# Changing a minibinder one design at a time

The target is the methylated-DNA-[protein]-cysteine S-methyltransferase DNA binding domain-containing protein of Hydrocarboniphaga effusa.

Target sequence: MTTDSRLTPAVIAIRAALRKVPAGRVVTYGQLAAIAGFPGRARLAGKSLWQEQGEDYMPWYRVLASPGRIAFAQGTQAFREQRKRLLSEGVEVRAGKVNLEVYGWRPHSAAPVLD

Starting minibinder, the first baseline: QNFLDDEDDDDDREFIRELFRRALKLLKLALSTGDTTTRTRLIKQIMNLIMMAEAFLVLIKDDEARRARNQ

Computed backbone of the complex, before any changes:
């Protein structure tokens, strides 16, 4: 039994879906919510991605605002950190945007053929 | 009344308040510790909470803009 009232079943499902996004791939907040079973709930996905000390690794930087935009304003530390982490995984960032046709993650195309 | 989706607004406000409450708790700990390593770690956690709040506020603004266009 968890004592953290913020870890609802929805938050748990969204975080689990995020941990499955492989290095070098990205999703939007809306896509992440839909993958987790909550279509139309981009704000719920955004609320689910906070981390406290000692929590399991979660690749927050693989999540973008629609249609593939880094949500943070250019020139902020948050923008630079997300861009840095994406570049380190081979994801190109041009003018704060990522090409989702190239780097977008689609679990159905990744899952049904291989274990 | 505006057609804004208010069903989740109380949850959104409480989420933001909770992030700030946690950040303030961490700040109080950072001000009370003499250990530089611990202070640096706490400051990084505060920055992460603020970053998450910033991203969430952008999502709210994007939703409001989309709803305004669809009127």

None of these binders was made or tested, and all structures and binding effects are predictions.

## Design 1

Asp12Gly/Arg22Tyr/Arg41His/Ala55Glu sharply decreases predicted affinity, and the baseline stays. The variant has no reliable pose, so only the old contacts offer clues. In the binder's first helix, Asp12 forms salt bridges with target Arg43 and Lys47, and Arg22 lies against target Trp50. In its second helix, Arg41 has no steady partner and Ala55 rests on target Phe72. Removing salt bridges or placing a charge against an aromatic face could be costly, but the changes cannot be judged separately.

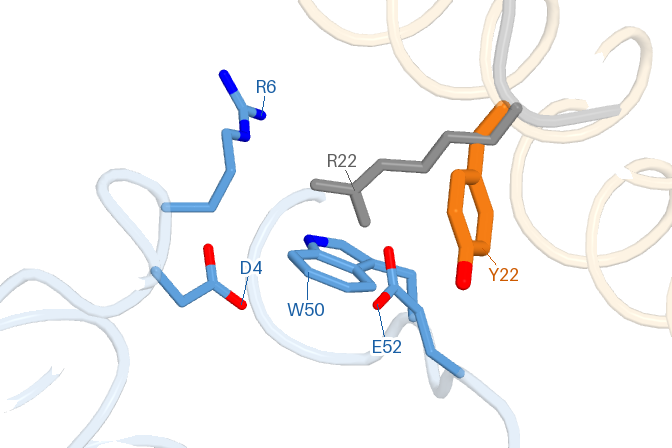
Arg22Tyr laid onto the baseline pose near target Arg6, Trp50 and Glu52, with the old side chain gray, the new one orange and target residues blue. These views use one predicted model apiece and draw its polar contacts as dashes; the description keeps to bonds found in a majority of the models.

## Design 2

With Asp5Thr/Phe15Trp/Arg22His/Ala55Met, predicted affinity is about the same, so the baseline is kept. Binder Trp15 retains the phenylalanine's packing on target Lys47 and Trp50 but loses Arg6. His22 still meets Trp50, without holding a positive charge near Arg6. Met55 reaches beyond Phe72 to target Tyr29 and Gly46, while position 5 remains unengaged. The gains and losses may cancel, or each may be small.

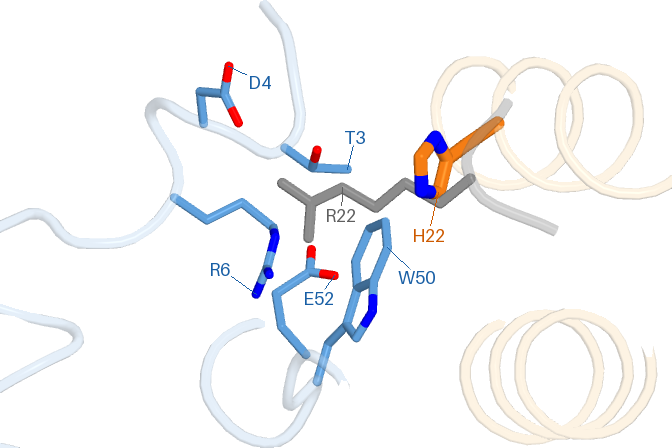
Arg22His beside target Arg6, Trp50 and Glu52.

## Design 3

Glu7Asp leaves predicted affinity essentially unchanged and is not adopted. The glutamate, in the binder's first helix, has no steady contact, and the shorter aspartate only grazes target Arg41. The charge is conserved and little else differs.

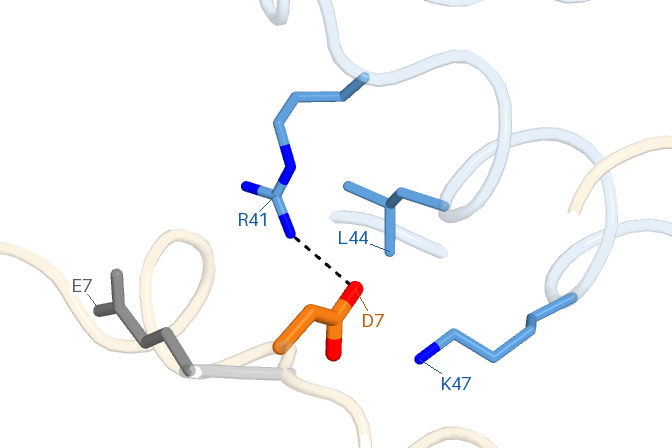
Glu7Asp near target Arg41, Leu44 and Lys47, with the old binder laid onto the new pose.

## Design 4

The calculation is indifferent to Asp5Asn/Asp12Pro/Arg22Gln/Arg67Lys, and the baseline stands. Binder Pro12 replaces the salt bridges to target Arg43 and Lys47 with packing on Arg43. Gln22 gives up Trp50 but also ends the like-charge approach to Arg6. Asn5 brushes target Arg41, and Lys67 keeps a positive charge near Arg43. The Asp12 salt bridges are dispensable in this combination, so their loss alone may not explain design 1.

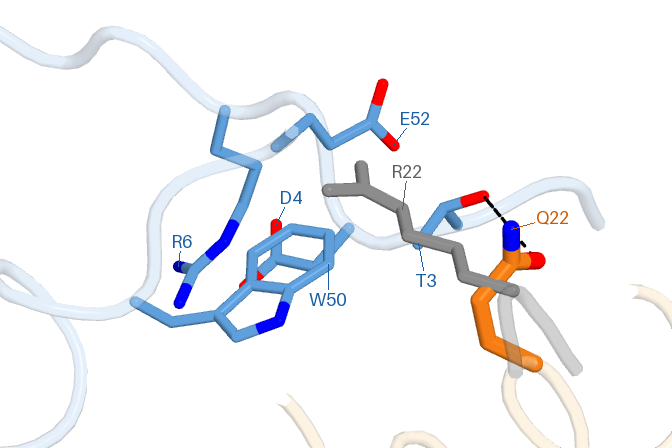
Arg22Gln near target Arg6, Trp50 and Glu52.

## Design 5

Ala55Leu/Phe56Arg/Ile60Asp/Arg66Ser is strongly disfavored by the calculation and is discarded. No dependable pose emerges. In the baseline's second helix, Ala55 packs on target Phe72 and Phe56 on Arg43 and Lys47, while Ile60 and Arg66 only skim target Arg43 and Ser66, respectively. An aromatic ring can lie along the hydrocarbon stems of arginine and lysine, whereas another arginine would bring repulsion. Phe56Arg is therefore a plausible cause, though it is not isolated.

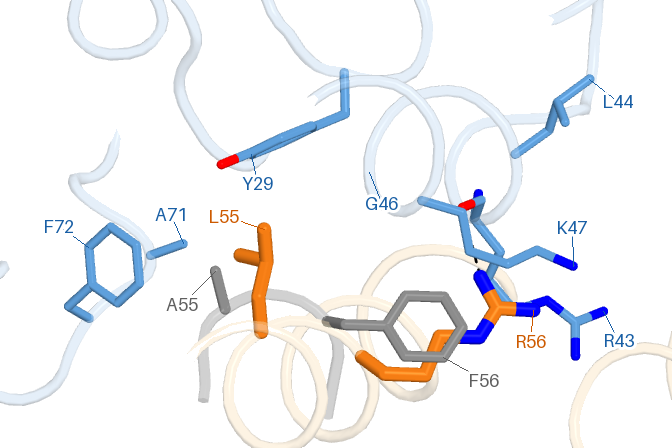
Phe56Arg and Ala55Leu with target Tyr29, Arg43, Lys47 and Phe72.

## Design 6

Leu42Phe has no appreciable effect on predicted affinity and is not retained. Neither side chain at this second-helix position holds a contact with the target. Elsewhere, binder Met52 picks up target Trp60, with no evident benefit.

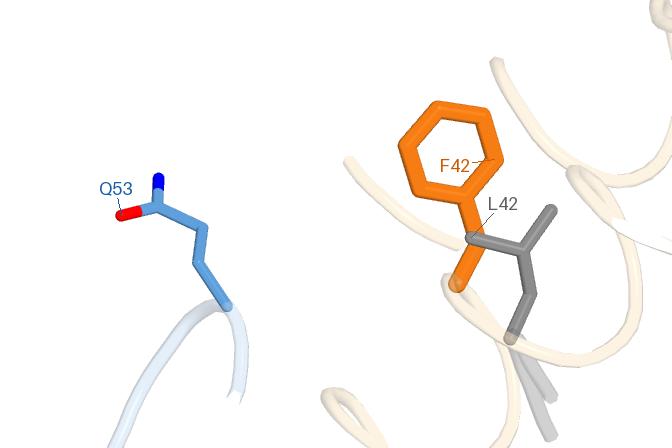
Leu42Phe near target Gln53.

## Design 7

Predicted affinity increases greatly with Met51Glu, which becomes the baseline. The methionine, in the binder's second helix, packed on target Trp60, Phe72 and Ala78. The glutamate instead lies against Thr76, Gln77 and Ala78 and hydrogen-bonds to the backbone of Gln77 and Ala78. Here a target loop leads into a helix. The first turn of a helix exposes backbone NH groups and a partial positive charge, so a carboxylate probably suits it well.

The pose also shifts. Binder Ala55 gains target Ala71, Leu59 gains Ala42 and Ile60 settles on Arg43, while Met52 leaves target Leu49 and Val58 leaves Ala71. A single change has rearranged packing along much of the helix.

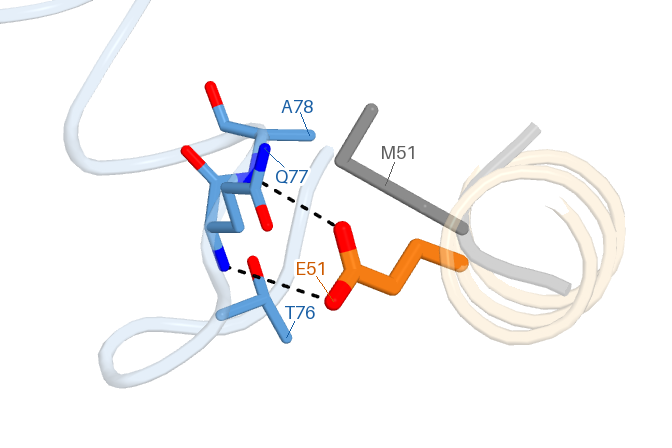
Met51Glu with target Thr76, Gln77 and Ala78, the old binder laid onto the new pose.

## Design 8

Glu51Lys brings a large decrease in predicted affinity, so the glutamate stays. Lysine packs on target Phe72 and Ala78, but its ammonium group cannot accept hydrogen bonds from the backbone. As the pose moves, binder Ala55 loses target Ala71 and Leu59 loses Ala42. Binder Glu54 gains packing on Phe72 and a hydrogen bond to the Ala73 backbone, and Val58 returns to Ala71, apparently without making up the loss.

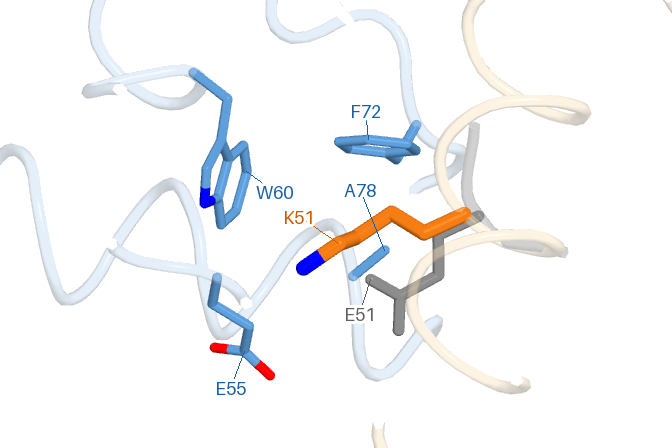
Glu51Lys near target Trp60, Phe72 and Ala78, with the old binder laid onto the new pose.

## Design 9

The calculation strongly disfavors Glu51Leu, and the baseline holds. Leucine touches only target Thr76 and makes no backbone hydrogen bonds. A new salt bridge from binder Glu7 to target Arg41 does not compensate. Because leucine is neutral, the result suggests that lysine's charge was not the whole problem: methionine, lysine and leucine all lack a good hydrogen-bond acceptor.

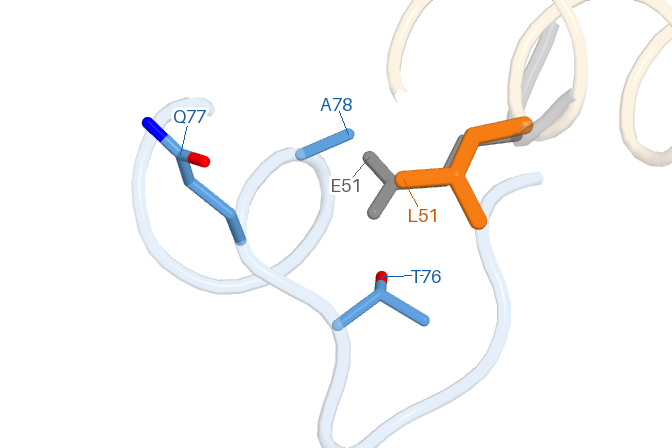
Glu51Leu beside target Thr76, Gln77 and Ala78.

## Design 10

Leu59Phe decreases predicted affinity and is dropped. The leucine, farther along the binder's second helix, packs on target Tyr29 and Ala42. Phenylalanine keeps both and adds Arg43, but the pose shifts and binder Phe56 loses its own hold on Arg43. The ring may be too bulky for this site, gaining a contact at its neighbor's expense.

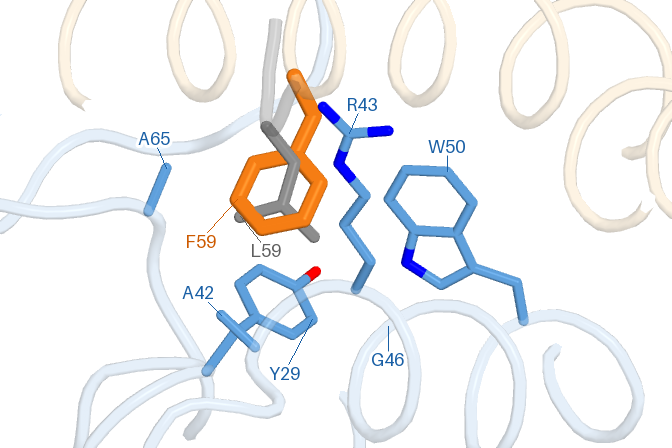
Leu59Phe among target Tyr29, Ala42, Arg43 and Gly46.

## Design 11

For Asp9His/Phe15Met/Glu18Leu/Glu51Asp, predicted affinity decreases steeply, leaving the baseline in place. Binder His9 loses the aspartate's salt bridge to target Arg43. Met15 keeps Lys47 but trades Trp50 for target Gln51, and position 18 remains out of contact. Asp51 packs on Phe72, Thr76 and Ala78 and keeps the backbone hydrogen bond to Ala78, though not to Gln77.

In the shifted pose, binder Leu19, Phe56 and Leu59 lose Trp50, Arg43 and Ala42, respectively. Aspartate's shorter reach could pull the binder out of place, but the first-helix changes could equally be responsible.

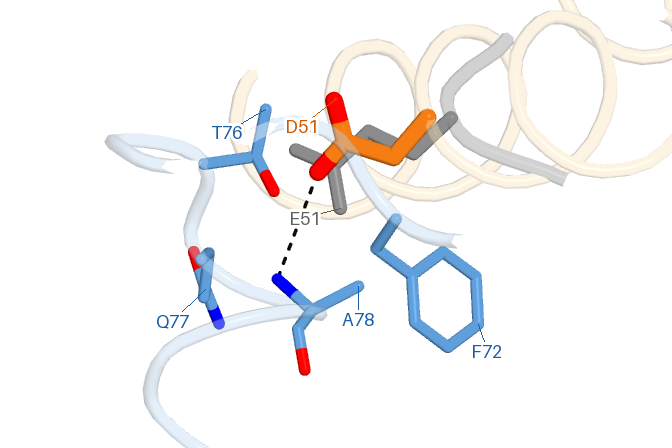
Glu51Asp with target Phe72, Thr76, Gln77 and Ala78.

## Design 12

Leu4Val is neutral in the calculation and is not carried forward. The leucine, in the binder's N-terminal loop, makes only a glancing contact with target Gly40, and valine makes no steady one. That peripheral touch seems to contribute little.

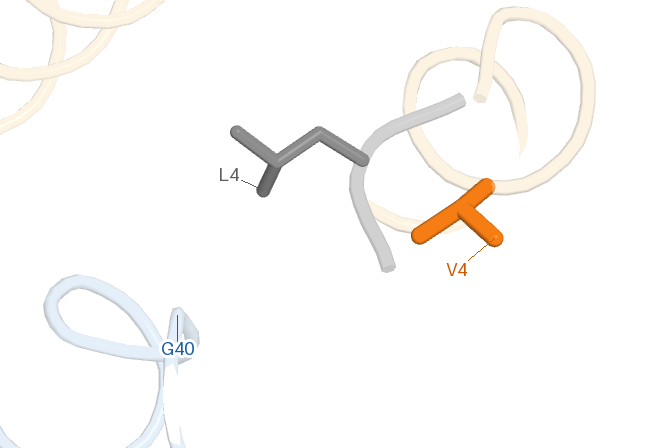
Leu4Val near target Gly40.

## Design 13

Asp9Ser/Asp11Tyr/Glu14Ile/Leu59Ala causes a large decrease in predicted affinity, and the baseline remains. The pose is too uncertain to assign new contacts. Previously, binder Asp9 paired with target Arg43, Asp11 grazed Lys47 and Glu14 had no steady partner. Removing these acids probably weakens the attraction to a basic surface, and alanine may be too small to fill Leu59's place against Tyr29 and Ala42. Either effect could matter.

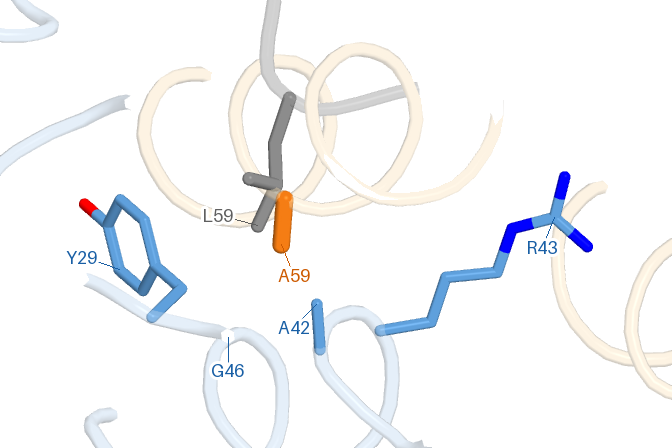
Leu59Ala near target Tyr29, Ala42, Arg43 and Gly46.

## Design 14

Asp11Lys/Phe15Thr/Leu59Trp/Asp62Gln is heavily disfavored by the calculation and is set aside. The binder adopts a different pose. Its Trp59 spreads across target Tyr29, Arg43, Gly46 and Lys47 but leaves Ala42. Thr15 keeps Trp50 and loses Lys47, and Lys11 brushes target Asp4 and Ser5 instead of Lys47. Gln62 hydrogen-bonds to the Ala71 backbone, where the aspartate only skimmed Ala65 and Ser66. Crowding at position 59 would agree with design 10, although the other changes prevent a firm conclusion.

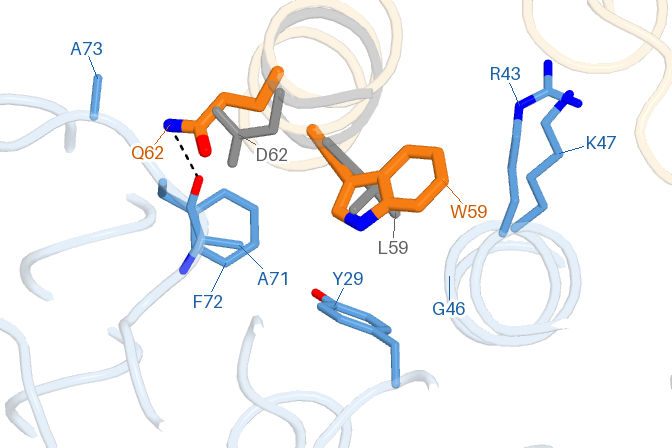
Leu59Trp and Asp62Gln with target Tyr29, Arg43, Lys47 and Ala71, the old binder laid onto the new pose.

## Design 15

Predicted affinity holds level with Phe3Asp, so the baseline is unchanged. Neither residue in the binder's N-terminal loop engages the target. An added negative charge seems to offer little without a partner nearby.

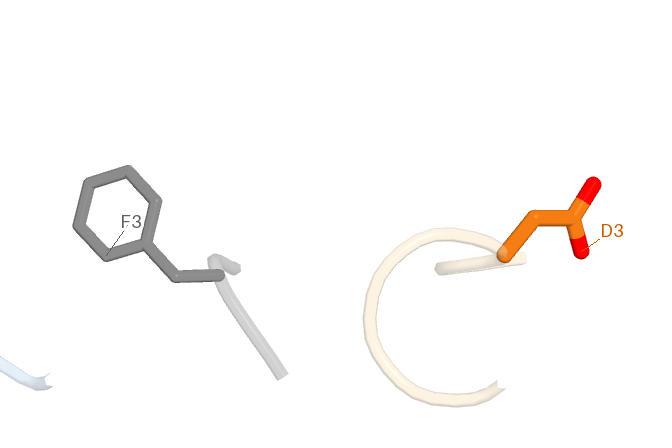
Phe3Asp, with the old binder laid onto the new pose and no target residue close enough to draw.

## Design 16

Asn2Asp/Glu7Asp/Leu59Val/Ile60Val increases predicted affinity, and the changes join Glu51 in a new baseline. Binder positions 2 and 7 have no steady contacts before or after. Val59 preserves the packing on target Tyr29 and Ala42, Val60 preserves that on Arg43, and binder Phe56 now also reaches Gly46. Smaller hydrophobic side chains may let the second helix sit closer. Glu7Asp was neutral on the starting binder, but no individual change can be credited here.

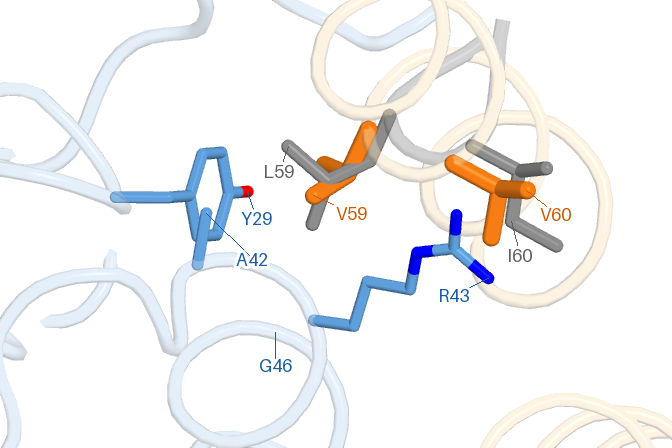
Leu59Val and Ile60Val against target Tyr29, Ala42, Arg43 and Gly46.

## Design 17

Glu18Arg is neither favored nor disfavored by the calculation, and the baseline is retained. The glutamate in the binder's first helix has no steady contact. Arginine reaches target Trp50 but brings its charge close to target Arg6, so packing and repulsion may offset each other.

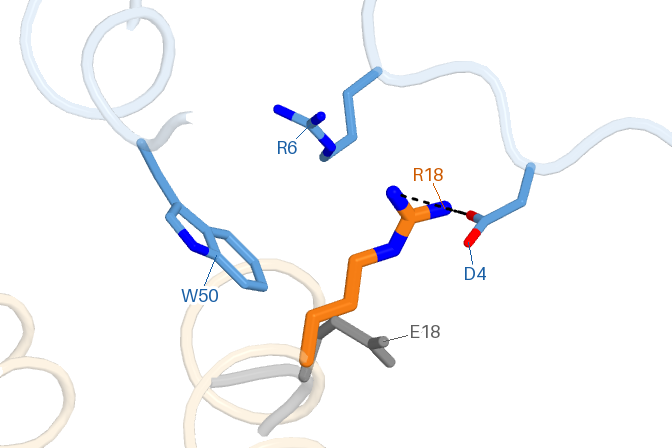
Glu18Arg near target Asp4, Arg6 and Trp50.

## What the target wants

Design 16 is the best overall, with a confidently modelled interface and much higher predicted affinity than the start. It carries Asn2Asp/Glu7Asp/Met51Glu/Leu59Val/Ile60Val.

Final sequence: QDFLDDDDDDDDREFIRELFRRALKLLKLALSTGDTTTRTRLIKQIMNLIEMAEAFLVVVKDDEARRARNQ

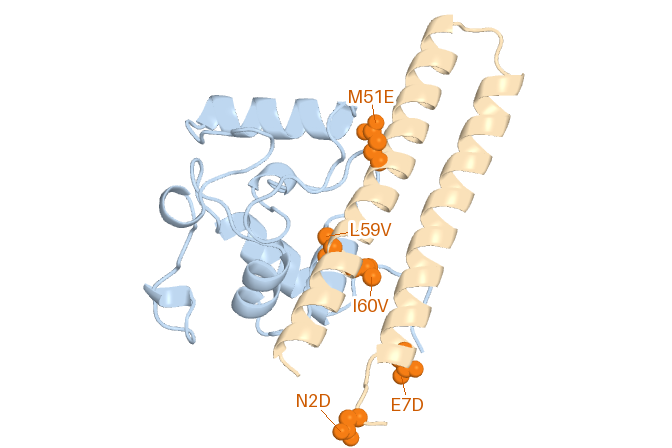
The final complex, with the target pale blue, the binder pale orange and side chains that differ from the start as orange spheres.

Most clearly, the predictions favor glutamate at binder position 51, which in the final model packs on target Thr76 and Ala78 and hydrogen-bonds to the Ala78 backbone. Methionine, lysine and leucine fare much worse, and aspartate appears only in a disfavored combination.

The favored model also has compact hydrophobic residues along the second helix: Ala55 on target Ala71 and Phe72, Val59 on Tyr29 and Ala42, and Val60 on Arg43. Binder Phe56 covers target Arg43, Gly46 and Lys47, while Phe15, Leu19, Arg22, Leu49 and Met52 surround target Trp50.

Acids meet the target's basic residues: binder Asp8 pairs with Arg41, Asp9 and Asp63 with Arg43, Asp12 with Arg43 and Lys47, and Asp62 with Arg69. These pairings are not all essential, and their separate contributions are unresolved.

The predictions argue against losing the acceptor at position 51 or placing an aromatic ring at 59. More tentatively, they discourage alanine at 59, a positive charge at 56 and stripping several acids from the first helix together.